Q: What is the target here, and where does the binder sit on it? These are the two starting sequences, the second being a nanobody, a single antibody domain that binds mainly through three loops, CDR1 to CDR3.
Target: MLEKDLEKYFNAAAERKGYMSLKFVSPAWRGVPDRIVFGAGRCYLVEFKNGLEGRLSKLQEFMFWRFKIRGFPVTVLRTKEEVDLFVDGLSSVRLSASGDRVDP
Starting binder: QVQLVESGGGSVQAGGSLRLSCAASGSFALISTVGWFRQAPGKEREGVAALNEAIPRLYYANSVKGRFTVSLDNAKNTVYLQMNSLKPEDTALYYCAARIALGRGQFRPSEYDYWGQGTQVTVSA

Modelled complex:
């Protein structure tokens, strides 16, 4: 599965749970993860890699360490199964039409 | 590669407490889960506790629930195992282990990619 296909699969699954997945872009900082994801009062950083061939570059390892020591570990997802496990662990988020929070 | 260094083992009387540390270095940004395992002489290695950092979620073996607590210090990249109300049957060599891929087998040693050397815990009656 190509990284772009895995990312699309992730975004659809996260959005079904009410999570907002955004492309993470930082022109001044190289090696940031692919996505920043919001929901249920939490922020997640996610990187997609191609199967066993997908290793982090040295820049990514350093940048991910910088996030990790500040309490924001980057989750690296390589397979559909890993995406499913991660998304299954997320709490669902529901909003009313007015933007008010809706209890489950 | 990831290096794991355990510390905090020792001898204690039943009812006592110990705190084990697992400090990670190297390419640890890839770690999804840190697990604690133990092995008593003549027995198979068994899972004790685990921390999935991504979800996040804590896992405990039934034999240690309510007595052992896992925690993480992100700034030091160190995972702790607080062991309270220790019993003679907790006597074992304790290992810290790390895995890269997310998975369901939290207490399966074959699912873990990196292992520490182990630290001995001895609980006397």
């Amino acid at each position: 599965m190509l990284e772009k296909d895995l990312e699309k699969y992730f975004n659809a699954a996260a959005e079904r749970k009410g999570y907002m997945s955004l492309k993470f872009v930082s022109p001044a900082w190289r090696g940031v993860p692919d996505r920043i994801v919001f929901g249920a009062g939490r922020c997640y950083l996610v990187e997609f890699k191609n199967g066993l061939e997908g290793r982090l570059s040295k820049l990514q390892e350093f940048m991910f360490w910088r996030f990790k020591i500040r309490g924001f570990p980057v989750t690296v997802l390589r397979t559909k199964e890993e995406v499913d496990l991660f998304v299954d662990g997320l709490s669902s988020v529901r909003l009313s039409a007015s933007g008010d929070r809706v209890d489950p | 590669q990831v290096q794991l260094v355990e510390s905090g083992g020792g001898s204690v009387q039943a009812g006592g407490s110990l705190r084990l540390s697992c400090a990670a270095s190297g390419s640890f940004a890839l770690i999804s889960t840190v697990g604690w395992f133990r092995q008593a002489p003549g027995k198979e290695r068994e899972g004790v506790a685990a921390l999935n950092e991504a979800i996040p979620r804590l896992y405990y073996a039934n034999s240690v629930k309510g007595r052992f607590t896992v925690s993480l210090d992100n700034a030091k990249n160190t995972v702790y195992l607080q062991m309270n109300s220790l019993k003679p049957e907790d006597t074992a060599l304790y290992y810290c282990a790390a895995r890269i891929a997310l998975g369901r087998g939290q207490f399966r040693p074959s699912e873990y990619d990196y292992w520490g050397q182990g630290t001995q815990v001895t609980v006397s009656a």

A: The target is a VRR-NUC domain-containing protein from Pyramidobacter, and the chain shown may be only one domain of it. VRR-NUC domains belong to a family associated with nucleases. The site combines two helical stretches, target Glu61 to Ile69 and Glu81 to Gly89, with strand residues such as Tyr44 and Thr75 and the loops beside them. It is largely greasy, with charged residues around it. In the starting model, CDR1 lies along the first helical stretch, CDR2 reaches the strands and Gly89, and CDR3 meets Glu82 and Leu85. Residues are numbered sequentially along each chain, not by an antibody scheme. Structures and outcomes alike are computed; nothing here rests on a binding measurement.

Q: The starting binder is the first reference. Ile55 and Pro56 sit side by side in CDR2, with Ile55 against target Gly89 and Pro56 against target Arg42. I'm planning to introduce p.Ile55Arg+p.Pro56Arg. What happens to binding?

A: Binding decreases by a large margin, according to the prediction, so the reference stays. The model no longer places the binder reliably, leaving no new contacts to read. A likely reason is charge: two arginines arrive close to a target arginine, where like charges repel. The pair is changed together, so neither substitution can be blamed alone.

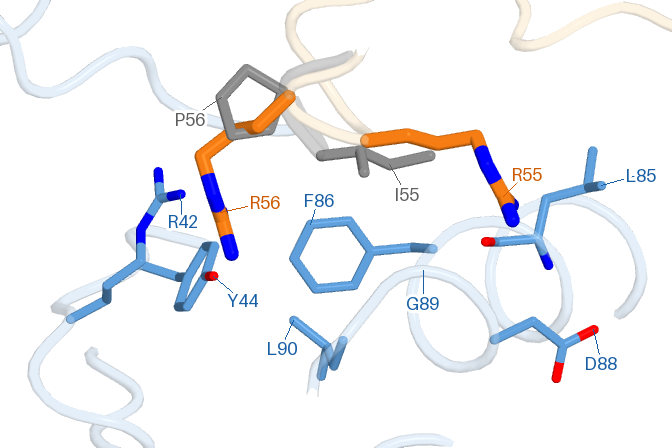
Binder p.Ile55Arg+p.Pro56Arg laid onto the earlier pose, old side chains gray, new ones orange and target residues blue, including Arg42 and Gly89. Dashes in these pictures mark polar contacts in a single prediction; the discussion ignores those that don't recur across predictions.

Q: Next is CDR3, where binder Arg104 lies against target Leu85. Which direction does binding move with p.Arg104Leu?

A: Downward, and steeply, in the prediction; the reference is unchanged. The mutant has no dependable placement. Leucine should suit a leucine neighbor, so the listed contact doesn't explain the drop. Losing a positive charge near the acidic residues Glu81 and Glu82 of the target may be what hurts.

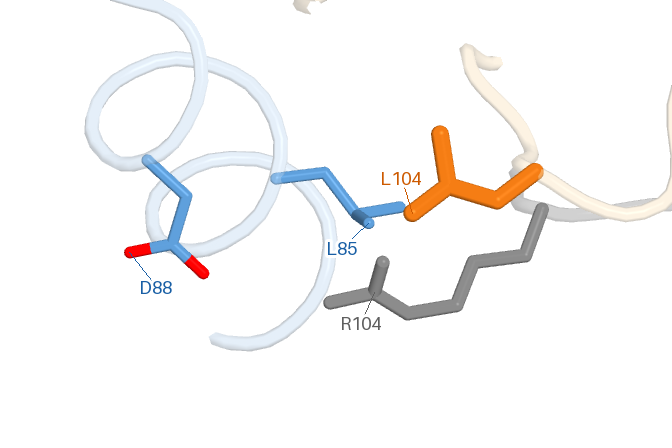
Binder p.Arg104Leu laid onto the earlier pose, with target Leu85 and Asp88.

Q: Back to CDR2 and Ile55, the residue resting on target Gly89. In which direction does p.Ile55Glu push binding?

A: Downward, again by a wide margin, as modelled. The reference holds. No trustworthy interface remains to describe. Glutamate swaps a greasy side chain for a charged one, which probably pays a cost for leaving water at a largely apolar spot.

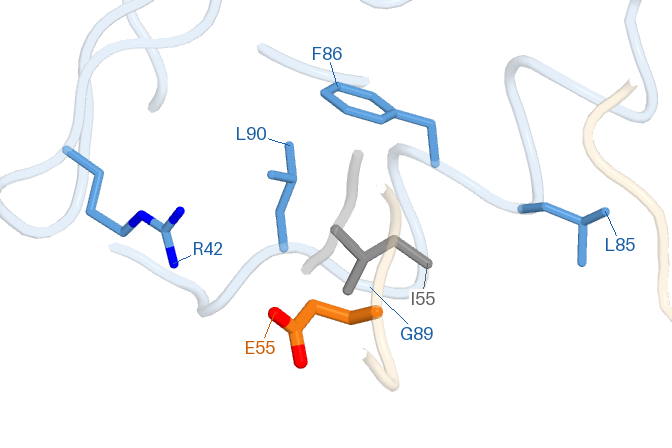
Binder p.Ile55Glu laid onto the earlier pose, with target residues including Phe86, Gly89 and Leu90.

Q: In CDR1, binder Phe28 covers target Trp65 and Lys68. Hypothetically, would p.Phe28Ile make this binder worse at binding the target or better?

A: Better, by a plain margin, the prediction says, and this mutant becomes the reference. Ile28 keeps both contacts, with Trp65 and Lys68, so the contact list doesn't account for the gain. Perhaps the smaller greasy side chain simply fits more comfortably.

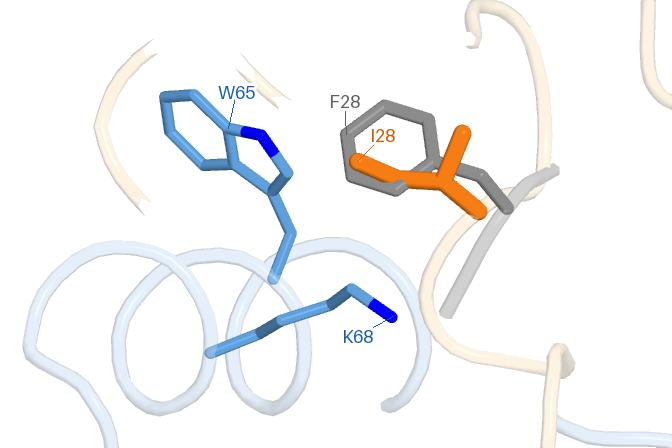
Binder p.Phe28Ile beside target Trp65 and Lys68.

Q: On that new reference, CDR2 residue Ala54 touches target Thr75 and Phe86. I'm planning to introduce p.Ala54Tyr. What happens to binding?

A: Binding decreases sharply in the prediction, and the reference with Ile28 stays. The mutant's position on the target is too uncertain to assign contacts. Size is the simplest suspect: tyrosine is far bulkier than alanine, and this interface may not make room for it.

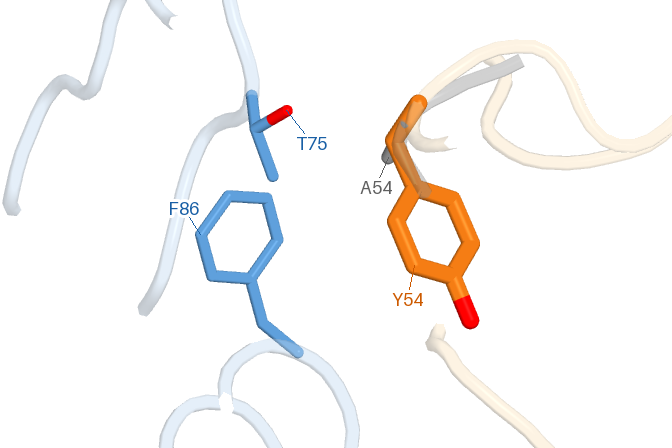
Binder p.Ala54Tyr near target Thr75 and Phe86.

Q: Binder Ala29 in CDR1 meets target Phe64, while Leu51, at CDR2, has no lasting contact with the target. Which direction does binding move with p.Ala29Leu+p.Leu51Lys?

A: Downward, with a large predicted loss, so the reference remains. Here the binder shifts on the target. Leu29 now meets Glu61 and Trp65 instead of Phe64. Binder Leu30 gains Val76, and Asn74 gains a hydrogen bond and packing with Lys68, but Ser27 loses its hydrogen bond to Glu61 and Ile28 loses both Trp65 and Lys68. The larger Leu29 may force the shift, though Lys51 arrives with it and the two can't be separated.

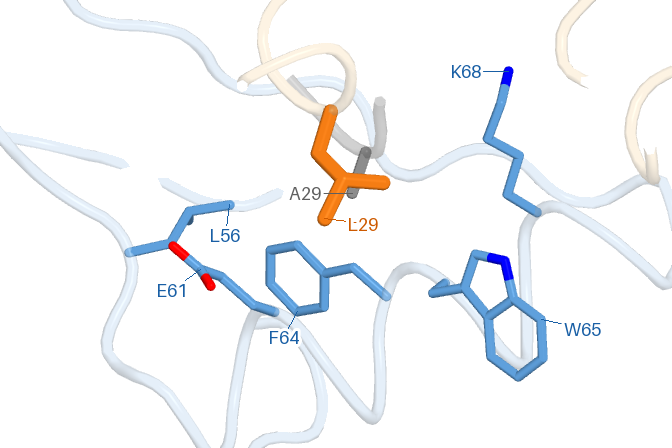
Binder p.Ala29Leu, from the double mutant, with target Glu61, Phe64 and Trp65 among the residues drawn.

Q: In CDR3, binder Gly103 makes only a light contact with target Leu85. In which direction does p.Gly103Asp push binding?

A: Downward, and far down, by the model's estimate. The reference is kept. The complex loses its well-defined placement. Aspartate adds a negative charge near target Glu81 and Glu82, so repulsion is a reasonable explanation.

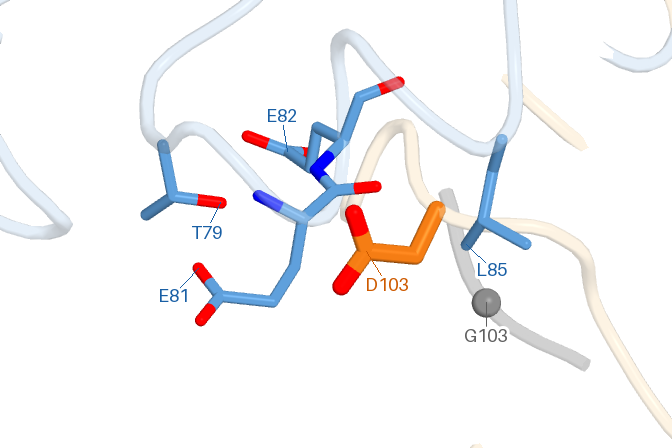
Binder p.Gly103Asp laid onto the earlier pose, with target Glu81, Glu82 and Leu85 among the residues drawn.

Q: Two positions earlier, binder Ala101 grazes target Arg78 and Glu82. Hypothetically, would p.Ala101Tyr make this binder worse at binding the target or better?

A: Neither better nor worse; the predicted change is negligible, and the substitution isn't carried forward. Tyr101 settles against Arg78. Elsewhere, the backbone of Ile55 gains a hydrogen bond to target Tyr44, while Ser27 loses its bond to Glu61. These gains and losses may roughly cancel.

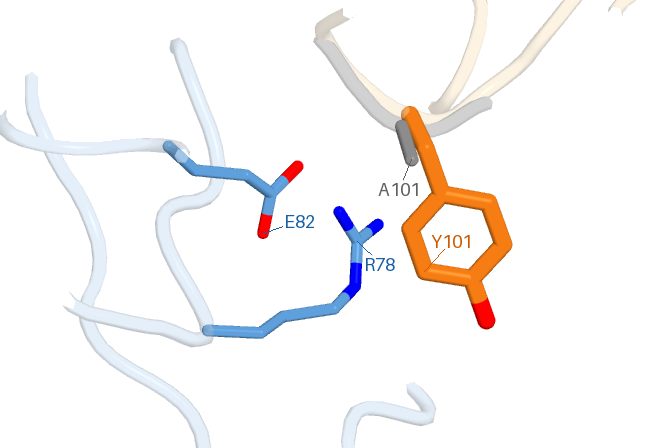
Binder p.Ala101Tyr with target Arg78 and Glu82.

Q: Binder Arg108 is also in CDR3 but has no steady contact with the target. I'm planning to introduce p.Arg108Lys. What happens to binding?

A: Binding stays put, the prediction suggests, and the reference is not replaced. Lys108 makes no steady contact either. The substitution preserves the positive charge at a place away from the interface, so little change is unsurprising.

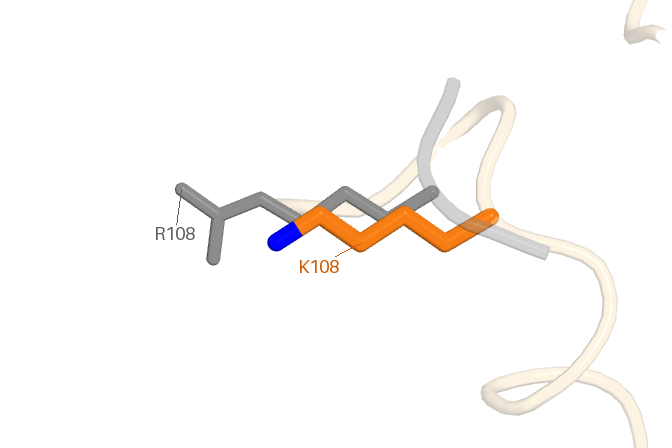
Binder p.Arg108Lys, with no target residue close enough to be drawn.

Q: Return to CDR1, where the reference still has Ala29 against target Phe64. Which direction does binding move with p.Ala29Val?

A: Upward, a plain predicted gain, and the mutant becomes the new reference. Val29 touches Glu61, Phe64 and Trp65. In addition, the backbone of Ile55 hydrogen-bonds to target Tyr44, and binder Arg104 forms a salt bridge with target Asp88. Valine's modest extra greasy surface probably suits the aromatic pair, Phe64 and Trp65.

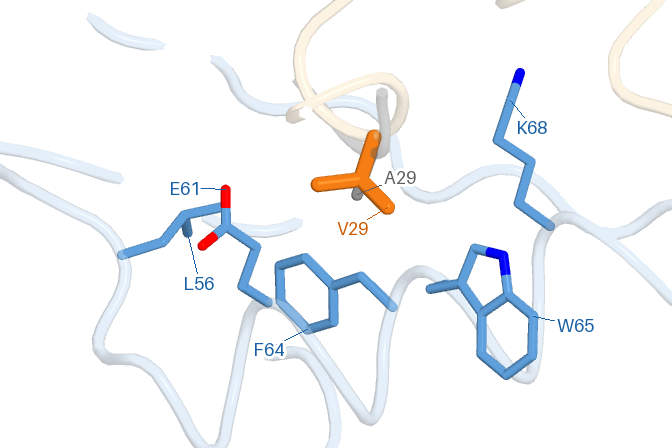
Binder p.Ala29Val with target Glu61, Phe64 and Trp65 among the residues drawn.

Q: With Val29 in place, Ala54 still rests on target Thr75 and Phe86. In which direction does p.Ala54Tyr push binding on this reference?

A: Downward, by a large predicted margin, so Ala54 stays in the reference. As on the earlier background, the model can't settle on a placement. Bulk again looks like the likeliest obstacle, and Val29 doesn't remove it.

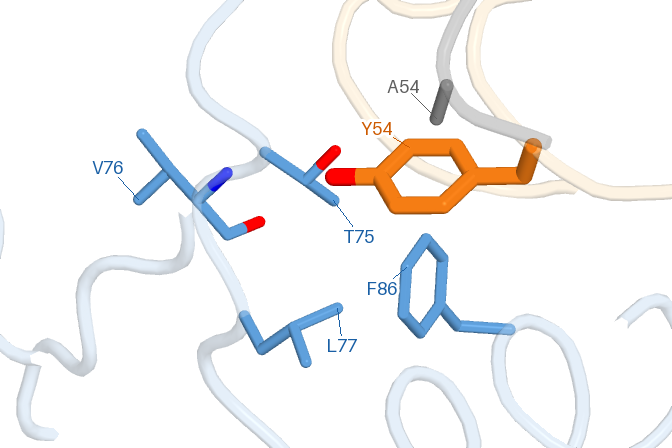
Binder p.Ala54Tyr laid onto the earlier pose of the Val29 design, with target Thr75, Val76, Leu77 and Phe86.

Q: Now take two positions on that same reference: Ala54, against target Thr75 and Phe86, and Gly103, which lightly touches target Leu85. Hypothetically, would p.Ala54Tyr+p.Gly103Thr make this binder worse at binding the target or better?

A: Better, by a plain margin as predicted, and both substitutions enter the reference. Tyr54 keeps Thr75 and Phe86, and its side chain hydrogen-bonds to the backbone of target Val76. Thr103 still only skims Leu85. Ile55 gains contact with Phe86, while the Arg104 salt bridge to Asp88 disappears. Tyrosine's mix of aromatic ring and polar hydroxyl suits these neighbors, yet it fails alone on this very background. Thr103 isn't tested alone, so the gain belongs to the pair, and the contacts don't show how threonine helps.

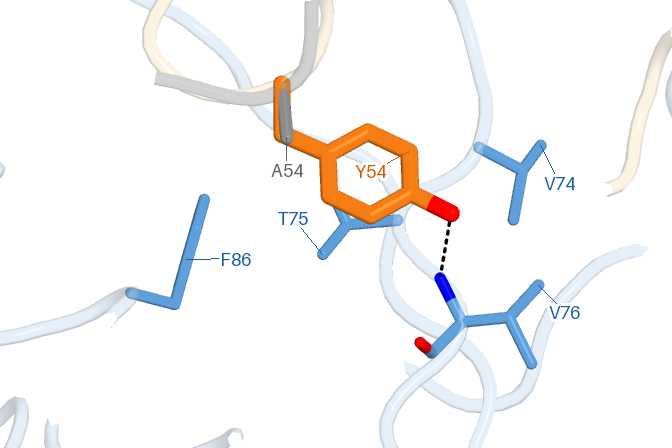
Binder p.Ala54Tyr, from the double mutant, with target Val74, Thr75, Val76 and Phe86.

Q: In this reference, binder Ile55 rests on target Phe86 and Gly89, and its backbone hydrogen-bonds to target Tyr44. I'm planning to introduce p.Ile55Tyr. What happens to binding?

A: Binding decreases heavily in the prediction; the reference keeps Ile55. No reliable set of contacts survives. Tyrosine is larger than isoleucine, and the space beside Gly89 may be too tight for it.

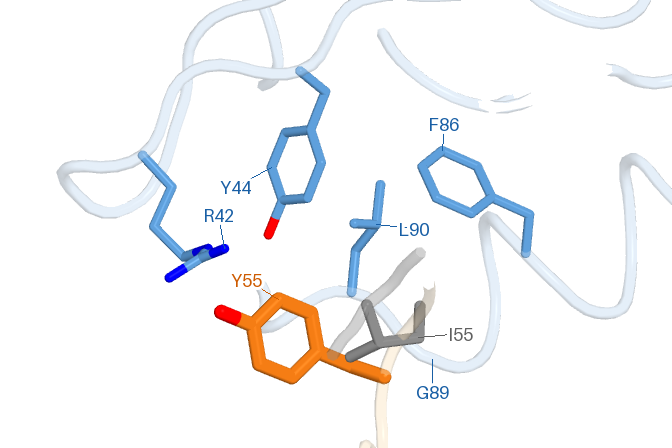
Binder p.Ile55Tyr laid onto the earlier pose, with target Tyr44, Phe86 and Gly89 among the residues drawn.

Q: CDR3 residue Leu102 touches target Phe86, and its backbone hydrogen-bonds to target Glu82. Which direction does binding move with p.Leu102Lys?

A: Downward, with a large loss expected from the model, and the reference stands. The binder's placement becomes unreliable. Lysine could in principle attract Glu82, but replacing a greasy side chain with a charged one beside Phe86 probably costs more.

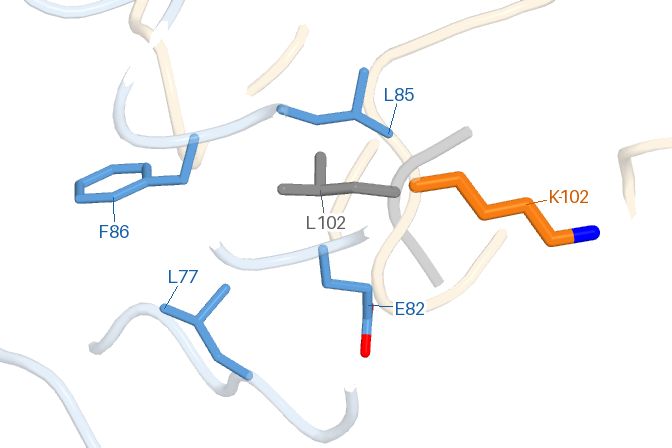
Binder p.Leu102Lys laid onto the earlier pose, with target Leu77, Glu82, Leu85 and Phe86.

Q: Binder Glu53, in CDR2, forms a salt bridge with target Lys68. In which direction does p.Glu53Asn push binding?

A: Downward, by a plain predicted margin, so Glu53 is retained. Asn53 rests on Pro73 instead. Tyr54 gains Val74, Ile55 gains Leu90, and Asn74 gains a hydrogen bond to Lys68, but Ile55 loses its backbone bond to Tyr44 and Asn74 loses Ile69. Neutral asparagine can't replace the charge pairing with Lys68, which is the likely cost.

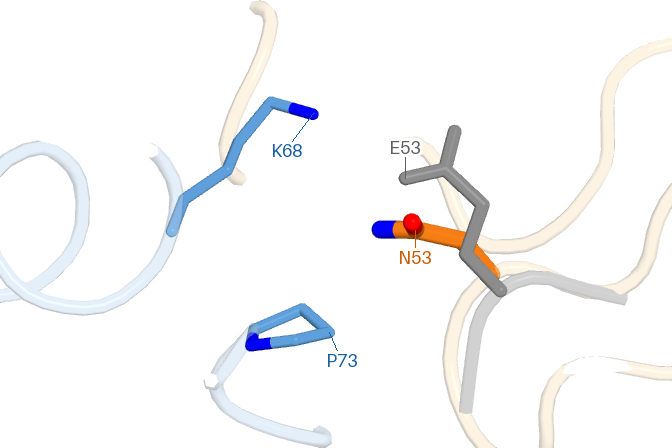
Binder p.Glu53Asn with target Lys68 and Pro73.

Q: In CDR1, binder Ser27 hydrogen-bonds to target Glu61, and Val29 touches Glu61, Phe64 and Trp65. Hypothetically, would p.Ser27Gly+p.Val29Ile make this binder worse at binding the target or better?

A: Worse, plainly so in the prediction, and the reference is unchanged. Gly27 has no steady contact. Ile29 meets Phe64, Trp65 and Lys68 but not Glu61. Leu30 gains Val76 and Asn74 gains a hydrogen bond and packing with Lys68, while Ile28 loses Lys68. The missing bond to Glu61 may matter, since glycine has no side chain to offer, but the two substitutions' shares can't be divided.

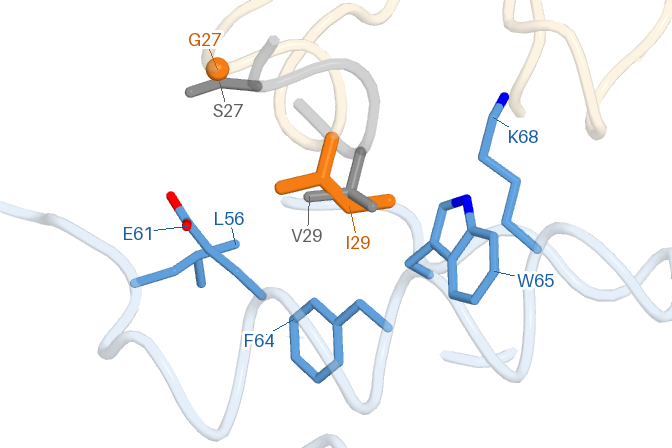
Binder p.Ser27Gly+p.Val29Ile with target Glu61, Phe64, Trp65 and Lys68 among the residues drawn.

Q: Which design is the overall best, then?

A: It is the reference carrying p.Phe28Ile+p.Ala29Val+p.Ala54Tyr+p.Gly103Thr. It is predicted to bind far better than the starting binder, and its modelled interface is confident.
Final binder: QVQLVESGGGSVQAGGSLRLSCAASGSIVLISTVGWFRQAPGKEREGVAALNEYIPRLYYANSVKGRFTVSLDNAKNTVYLQMNSLKPEDTALYYCAARIALTRGQFRPSEYDYWGQGTQVTVSA

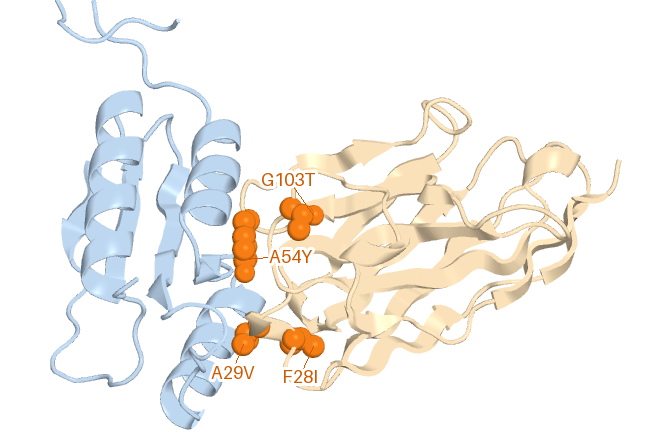
The whole final complex, target pale blue and binder pale orange, with the side chains that differ from the start, at 28, 29, 54 and 103, as orange spheres.

Q: What does this target want from a binder?

A: In CDR1, the predictions favor compact greasy side chains against the target's Phe64, Trp65 and Lys68: isoleucine over phenylalanine at 28, and valine over alanine at 29. Leucine and isoleucine at 29 look worse, but only alongside other changes. Ser27 is worth keeping for its bond to Glu61, with the same caution.

In CDR2, they favor an acid at 53 to pair with target Lys68, and isoleucine at 55 near Phe86 and Gly89. Glutamate and tyrosine at 55 both fare badly, as does arginine when paired with Arg56. Tyrosine at 54 is favored only together with Thr103; alone, it fails on two backgrounds.

In CDR3, they favor a greasy residue at 102 against Phe86 and arginine at 104 by Leu85, and they warn against an acid at 103, close to Glu81 and Glu82. Positions 101 and 108 tolerate the single changes tried, so they offer little leverage so far. Above all, avoid putting charge where the interface is greasy, or bulk where room is short.